# Side-chain requirements of a nanobody interface with a DUF4387 protein

The target is a DUF4387 domain-containing protein with the sequence: MSKLVELASTIRSKNAGVDHITFDILFSDPAAYEQVKASHVLTPERVAGLYHVAPERVVRFVTFDPARAIKFTIRRDQPSGSPGEGDVMGSQQYAPLLDLEVSG

The starting binder is a nanobody (VHH) with the sequence: EVQLVESGGGLVQPGGSLRLSCAASGFTFSDSLMSWVRQAPGKGLEWIGRILDDEFIQYNPSLKSLVTISRDNSKNTLYLQMNSLRAEDTATYYCAKAKDGIVTRNPLSDLEYWGQGTTVTVSS

The two are predicted to dock like this:
């Protein structure tokens, strides 16, 4: 088992507008890219669970093979008093991705 | 204004231990991915490790058994504990802040703000 942060070459998050966050996971090693895809560690459903959002809040999820990239966007809730989500989103938005365990 | 100030360097005997500190200001320390980097005289930069929080700490594999990185967010301070020091650990040690929003497999490329460094000399 490897962690996503050990397999990806880049993990990036960026605000998109006022309530969207875009994530990019890039792979320089083709074998690592295929391993991560085959593991299904990153799917719209798994991302929704990881970020504690309703599944429809994952408004875009794409695998783009020419760049060996997995990209997705979430639309943040405007929650009053969601303490766990607030802490995660306030520090580094990619942080929940770092320790995802990838089979293989 | 981002400021990083290292301290705790000095002369230490082989086999000794030393703890370096980095005082941070001008940014939200608790949200930041922080690194320690060293440069021996006449050599290139060598990344030691990085820390986001208690659950995400990474080390250069060649140094993992010799160093421990920690942080105290209430004091805006990053620490490097070094043990079993050898002459080859003589270097200037830098505290560095990574760019927000990105983690790469090349931790040196992520660093945007650097301290002035503190010098450690390991000599009998």

The site on the target comprises a strand from S9 to S13, the helical residues V5, E6, L7, A95 and L98, and the loop residues A8, S28, S91, Q92, Y94 and D99. Numbering is sequential along each chain and follows no antibody scheme.

Every structure and every effect on binding described here is a computational prediction, not a measurement. Each mutant is made from and compared with the template, the best design up to that point. The first template is the starting nanobody, which cannot be placed reliably on the target.

## 1. E55D and F56Y

The modeled complex suggests that E55D with F56Y loosens binding relative to the template. These CDR2 mutations shorten an acidic side chain and add a hydroxyl to the neighboring ring. Neither design has a dependable binding geometry, so contacts cannot explain the difference. Both mutations are dropped.

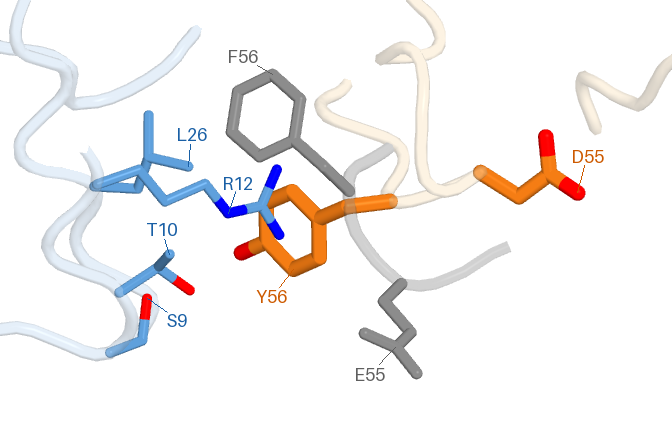
E55D and F56Y near target S9, T10, R12 and L26, with the old binder laid onto the new pose (old side chains gray, new ones orange, target residues blue). The close-ups each come from a single predicted structure, whose polar contacts are dashed; the text follows the consensus of the predictions, so the two can differ.

## 2. K99I and I102V

K99I with I102V is predicted to render the nanobody less potent at binding the target. The pair removes a positive charge from CDR3 and trims one of its hydrophobic side chains. The placement of the binder remains uncertain, leaving no structural account of the loss, and the template is unchanged.

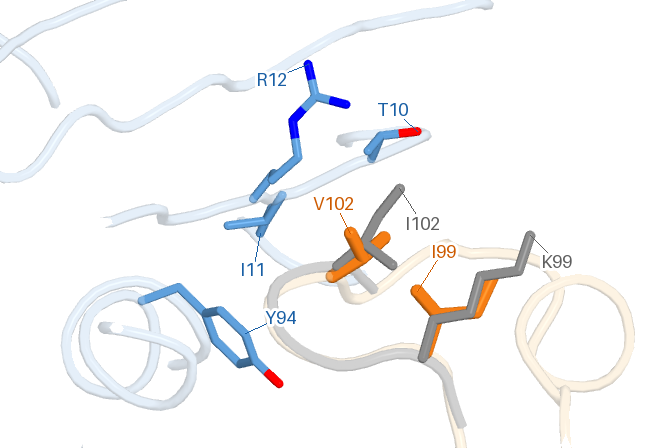
K99I and I102V with target T10, I11, R12 and Y94.

## 3. V103I

Introducing V103I is expected to raise binding greatly. With this small addition to CDR3, the nanobody acquires a well-defined position on the target. The backbone of binder I103 hydrogen-bonds to that of target I11, while its side chain rests against target Y94 and L98.

Valine and isoleucine are both β-branched and suit an extended backbone. The advantage of isoleucine may therefore lie in its extra carbon, which could fill the hydrophobic surface beside the target strand more completely. This mutant becomes the template.

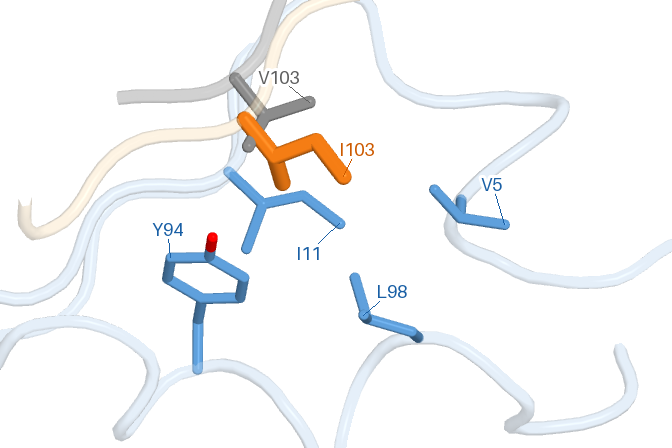
V103I with target V5, I11, Y94 and L98.

## 4. R105Y

The modeled complex indicates that R105Y weakens binding compared with the template. In CDR3, R105 lies against target A8 and S9 and forms a main-chain hydrogen bond with S9. Tyrosine preserves the interactions with S9 but loses A8. A rigid ring plausibly follows this end of the strand less well than a long, flexible arginine, and R105 is retained.

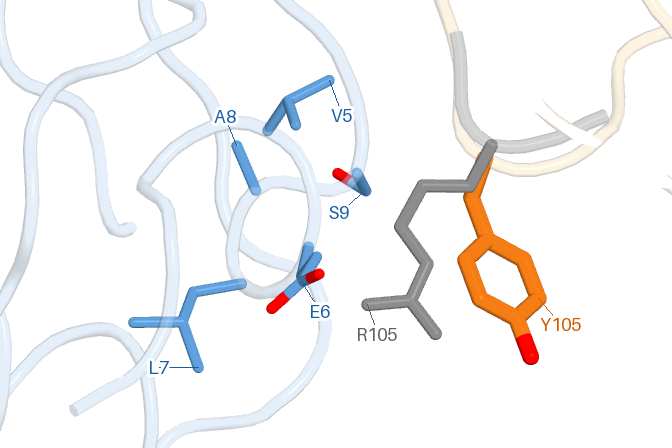
R105Y with target V5, E6, L7, A8 and S9.

## 5. G101V

G101V renders the nanobody a far less potent binder in the prediction. G101 of CDR3 pairs with the backbone of target S13 and also uses its main chain to hydrogen-bond to target Q92. With valine there, the binder no longer has a reliable placement. Glycine probably permits a close approach between the target's strand and loop that a branched side chain obstructs. The template keeps G101.

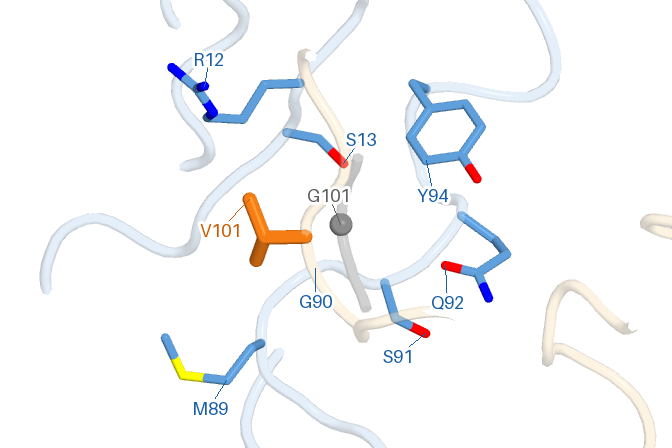
G101V laid onto the pose of the earlier design, with target R12, S13, M89, G90, S91, Q92 and Y94.

## 6. F56W

Introducing F56W is predicted to raise binding. F56 of CDR2 covers target V5 and L98, and tryptophan maintains these contacts while adding a hydrogen bond to target D99. An indole seems well matched to a hydrophobic patch with an acidic rim, since it offers both a broad nonpolar face and an NH donor. Elsewhere, binder R105 gains a hydrogen bond to the backbone of target L7 and loses contact with A8. F56W joins V103I in the template.

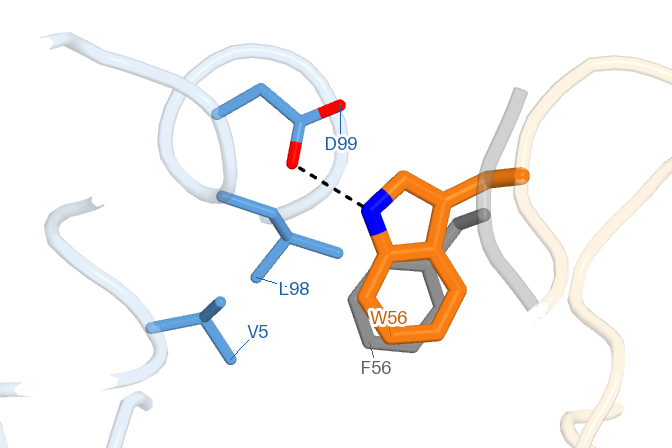
F56W with target V5, L98 and D99.

## 7. G101T

The modeled complex suggests that G101T loosens binding severely. The template's G101 is hydrogen-bonded to the main chain of target S13, whereas the mutant cannot be positioned with any certainty. Threonine is shaped much like valine but is polar, so their shared result points to crowding or backbone restriction more than to polarity. The mutation is discarded.

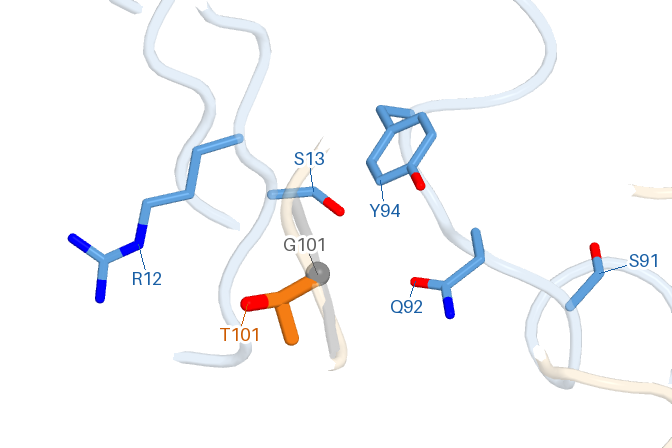
G101T with target R12, S13, S91, Q92 and Y94.

## 8. D54E

D54E is computed to make the nanobody less potent at binding. It lengthens a CDR2 side chain without altering its charge. Neither residue touches the target consistently, so the contacts do not explain the loss. D54 stays.

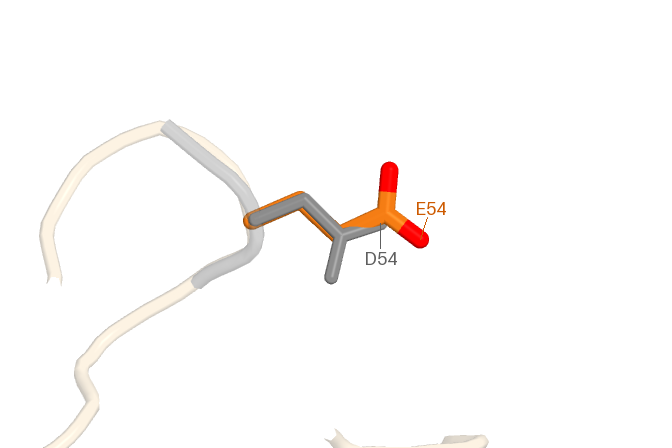
D54E, with no target residue close enough to be drawn.

## 9. D31Y and I103F

Introducing D31Y and I103F together is expected to lower binding. In CDR1, Y31 keeps the backbone hydrogen bond that D31 makes to target Q92 and adds packing against V88 and Q92. In CDR3, F103 meets the same target residues as isoleucine, namely V5, Y94 and L98, and still pairs with I11. Binder R105 gains a hydrogen bond to the backbone of target A8.

Added contacts thus do not guarantee a better prediction. Phenylalanine may fit the hydrophobic patch poorly, but its effect cannot be separated from that of D31Y. Neither mutation is kept.

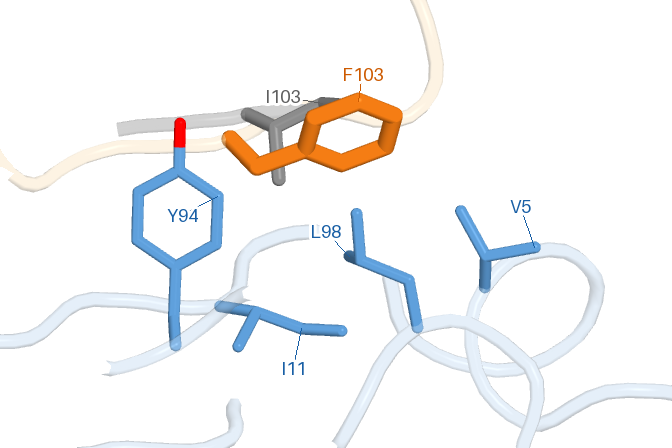
I103F with target V5, I11, Y94 and L98.

## 10. D31K and D53N

The modeled complex suggests that D31K with D53N tightens binding relative to the template. Binder K31 retains the backbone hydrogen bond to target Q92, lies against S91 and forms a salt bridge with D87. In CDR2, D53 has no persistent partner, while N53 just grazes target S91.

Both mutations remove negative charge, which may ease the approach to the region around target D87. The salt bridge is a plausible contributor, although neither mutation is tested alone. Both enter the template.

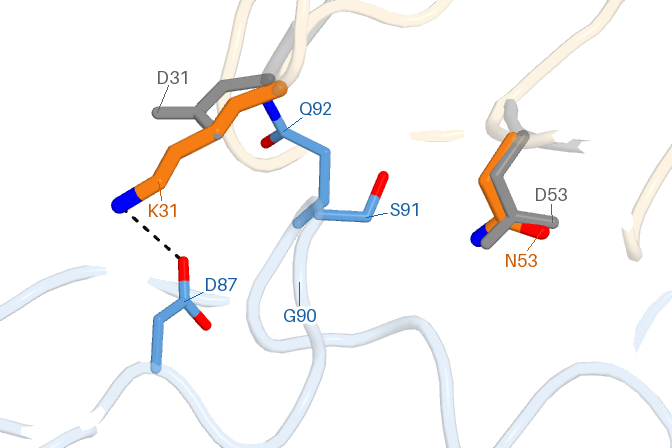
D31K and D53N with target D87, G90, S91 and Q92.

## 11. W56Y and I103V

W56Y with I103V is predicted to render the nanobody much less potent at binding. Binder Y56 sits against target A95 and P96, giving up the contacts of tryptophan with V5, L98 and D99. Binder V103 still pairs with target I11 and touches V5, I11, Y94 and L98.

The surrounding interface also rearranges. Binder Q58 takes up contact with target L98 and a hydrogen bond to D99, and binder R105 reaches target E6 but loses its backbone pairing with S9. Binder L52 leaves target A95, and the backbone of binder I102 no longer bonds to target Y94. Either mutation could drive the loss, and the template stands.

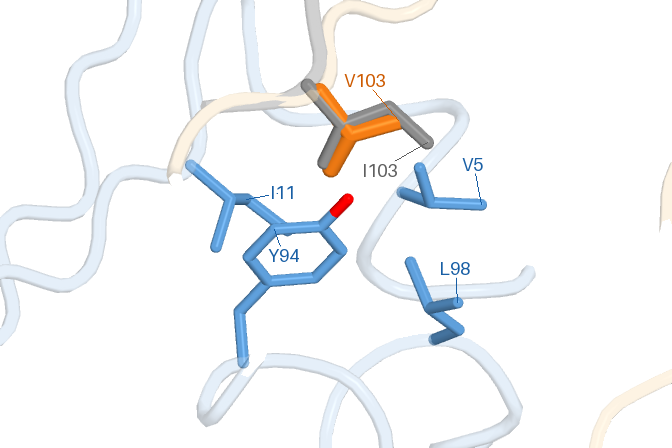
I103V with target V5, I11, Y94 and L98.

## 12. S32A and I103V

Introducing S32A with I103V is expected to lower binding sharply. Position 32 of CDR1 only brushes target Q92, whether as serine or alanine. Binder V103 keeps the pairing with target I11 and the contacts with Y94 and L98. However, binder D100 and G101 lose their hydrogen bonds to target Q92, and binder I102 loses its bond to Y94. New packing and hydrogen bonding between binder R105 and target A8 apparently do not compensate.

S32A may contribute, but the result agrees with mutant 3, which isolates the predicted advantage of isoleucine over valine. The template retains S32 and I103.

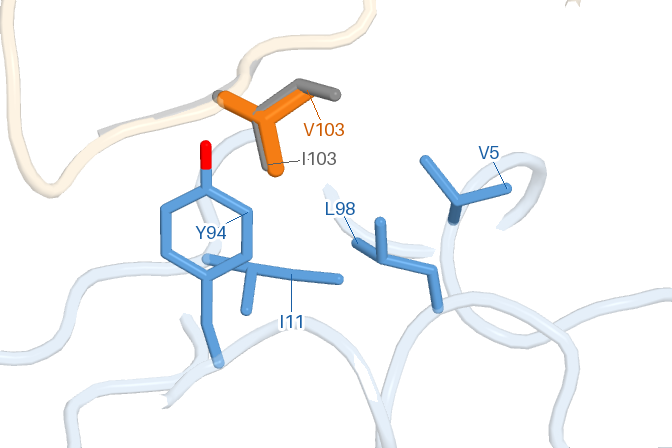
I103V in the S32A double mutant, with target V5, I11, Y94 and L98.

## 13. D110N

The modeled complex indicates that D110N tightens binding. This CDR3 position has no lasting contact with the target before or after the mutation. Elsewhere in the loop, I103 gains contact with target V5 and R105 with target E6, while I102 loses contact with target T10 and its backbone hydrogen bond to Y94. Removing the charge may alter the loop's conformation or its longer-range electrostatics, but the contacts do not settle the cause. D110N is carried forward.

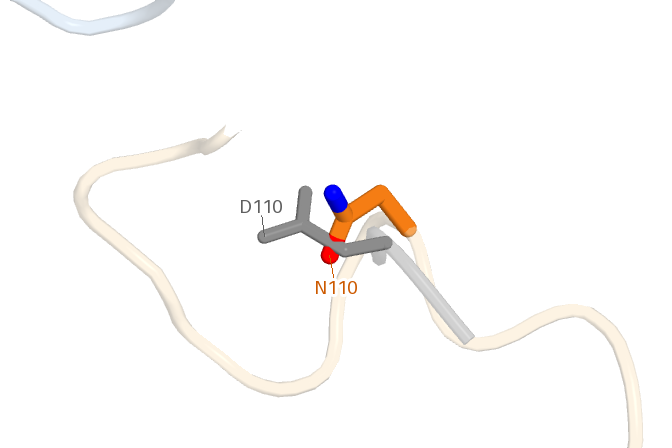
D110N, with no target residue near enough to be shown.

## 14. G101F

G101F is computed to render the nanobody less potent at binding. Binder F101 keeps the main-chain bond to target S13, adds one to S91 and presses against both residues, but the bond from glycine to Q92 disappears. Binder D100 also loses target Q92, binder L52 loses packing with S91, and binder I103 leaves V5. In exchange, binder K31 gains contact with target G90 and a backbone bond to S91, and the L52 backbone bonds to Q92.

The ring appears to be accommodated at the expense of the interactions around it. G101 remains in the template.

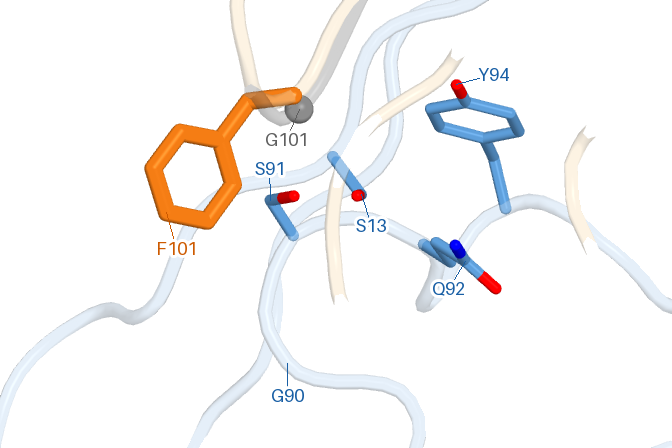
G101F with target S13, G90, S91, Q92 and Y94.

## 15. G101H

Introducing G101H is predicted to lower binding. Histidine preserves the pairing with target S13 and leans on S91, and binder K31 gains contact with target M89. As with phenylalanine, binder positions 100 and 101 lose their hydrogen bonds to target Q92.

Both rings allow a defined complex, whereas valine and threonine, on earlier templates, do not. This suggests that a side chain here is costly, and especially so when it branches next to the backbone. Glycine is again retained.

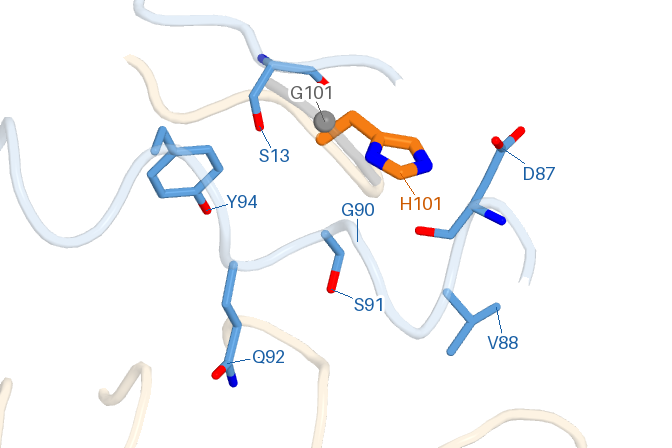
G101H with target S13, D87, V88, G90, S91, Q92 and Y94.

## 16. L33W

The modeled complex suggests that L33W greatly loosens binding. L33 of CDR1 makes only marginal contact with target Y94, to which tryptophan forms a hydrogen bond. Binder W56 shifts from target V5 to A95, binder L52 loses its packing with target S91 and A95, and binder I102 regains target T10. The bulky indole probably displaces CDR2, at a cost that exceeds the value of the new bond. The mutation is dropped.

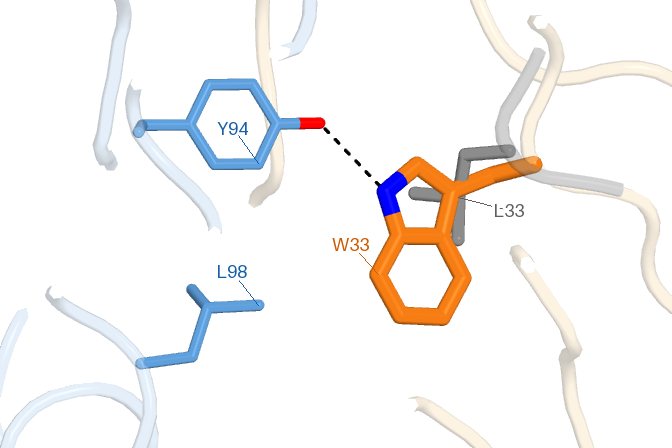
L33W with target Y94 and L98.

## 17. I102V

I102V is predicted to leave the nanobody about as potent at binding as the template. Either side chain lies along target R12, so the extra carbon of isoleucine seems dispensable at this CDR3 position, unlike at 103. Binder L52 loses packing with target S91, and binder W56 with target V5, without evident cost. As there is no clear gain, I102 stays.

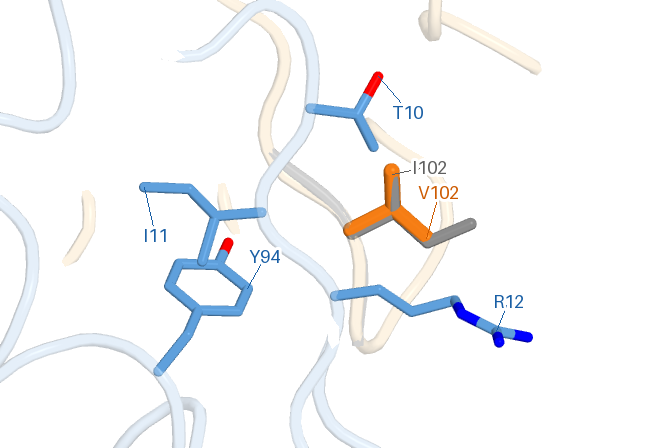
I102V with target T10, I11, R12 and Y94.

## 18. L52I

Introducing L52I is expected to leave binding essentially intact. L52 of CDR2 contacts target S91, Q92 and A95 and hydrogen-bonds to S91 through its backbone, whereas isoleucine retains only the Q92 contact. Binder K31 gains target G90, and binder W56 and I103 both lose target V5. The sparser contacts do not account for the neutral result, though they imply some tolerance here. The template keeps L52.

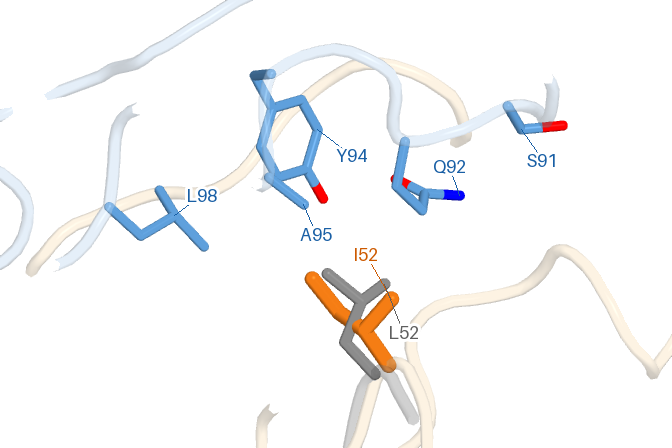
L52I with target S91, Q92, Y94, A95 and L98.

## The resulting design and the preferences of the target

The best design overall carries D31K, D53N, F56W, V103I and D110N. It is predicted to bind far better than the starting nanobody, and its interface is modeled with confidence.

Its sequence is: EVQLVESGGGLVQPGGSLRLSCAASGFTFSKSLMSWVRQAPGKGLEWIGRILNDEWIQYNPSLKSLVTISRDNSKNTLYLQMNSLRAEDTATYYCAKAKDGIITRNPLSNLEYWGQGTTVTVSS

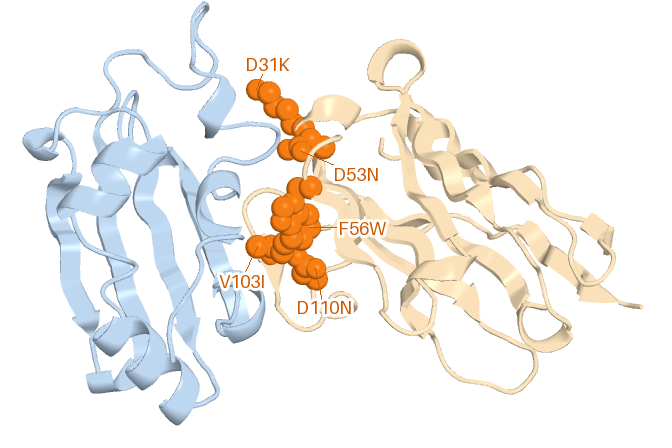
The whole final complex, with the target in pale blue, the binder in pale orange and the side chains that differ from the start as orange spheres.

The predictions favor a CDR3 that runs along the target strand, with the backbones of binder G101, I103 and R105 paired to target S13, I11 and S9, respectively. Position 101 does best without a side chain, next to a D100 that hydrogen-bonds to target Q92. Position 103 prefers isoleucine against target V5, I11, Y94 and L98. Position 105 prefers arginine to tyrosine, and in the final complex it contacts target E6 and S9 and hydrogen-bonds to S28 and the L7 backbone.

Outside CDR3, the predictions favor tryptophan at binder position 56, where it covers target V5 and L98 and bonds to D99. They also favor less negative charge, through D110N and the pair D31K and D53N. Binder K31 engages target S91 and Q92, although its salt bridge to D87 does not persist in the final model. Binder positions 52 and 102 accept a closely related aliphatic residue.

The changes to avoid, on this computed evidence, are a side chain at binder position 101 (above all a β-branched one), valine at 103, tryptophan at 33 and glutamate at 54. Phenylalanine at 103 and tyrosine at 56 are also suspect, but appear only in double mutants.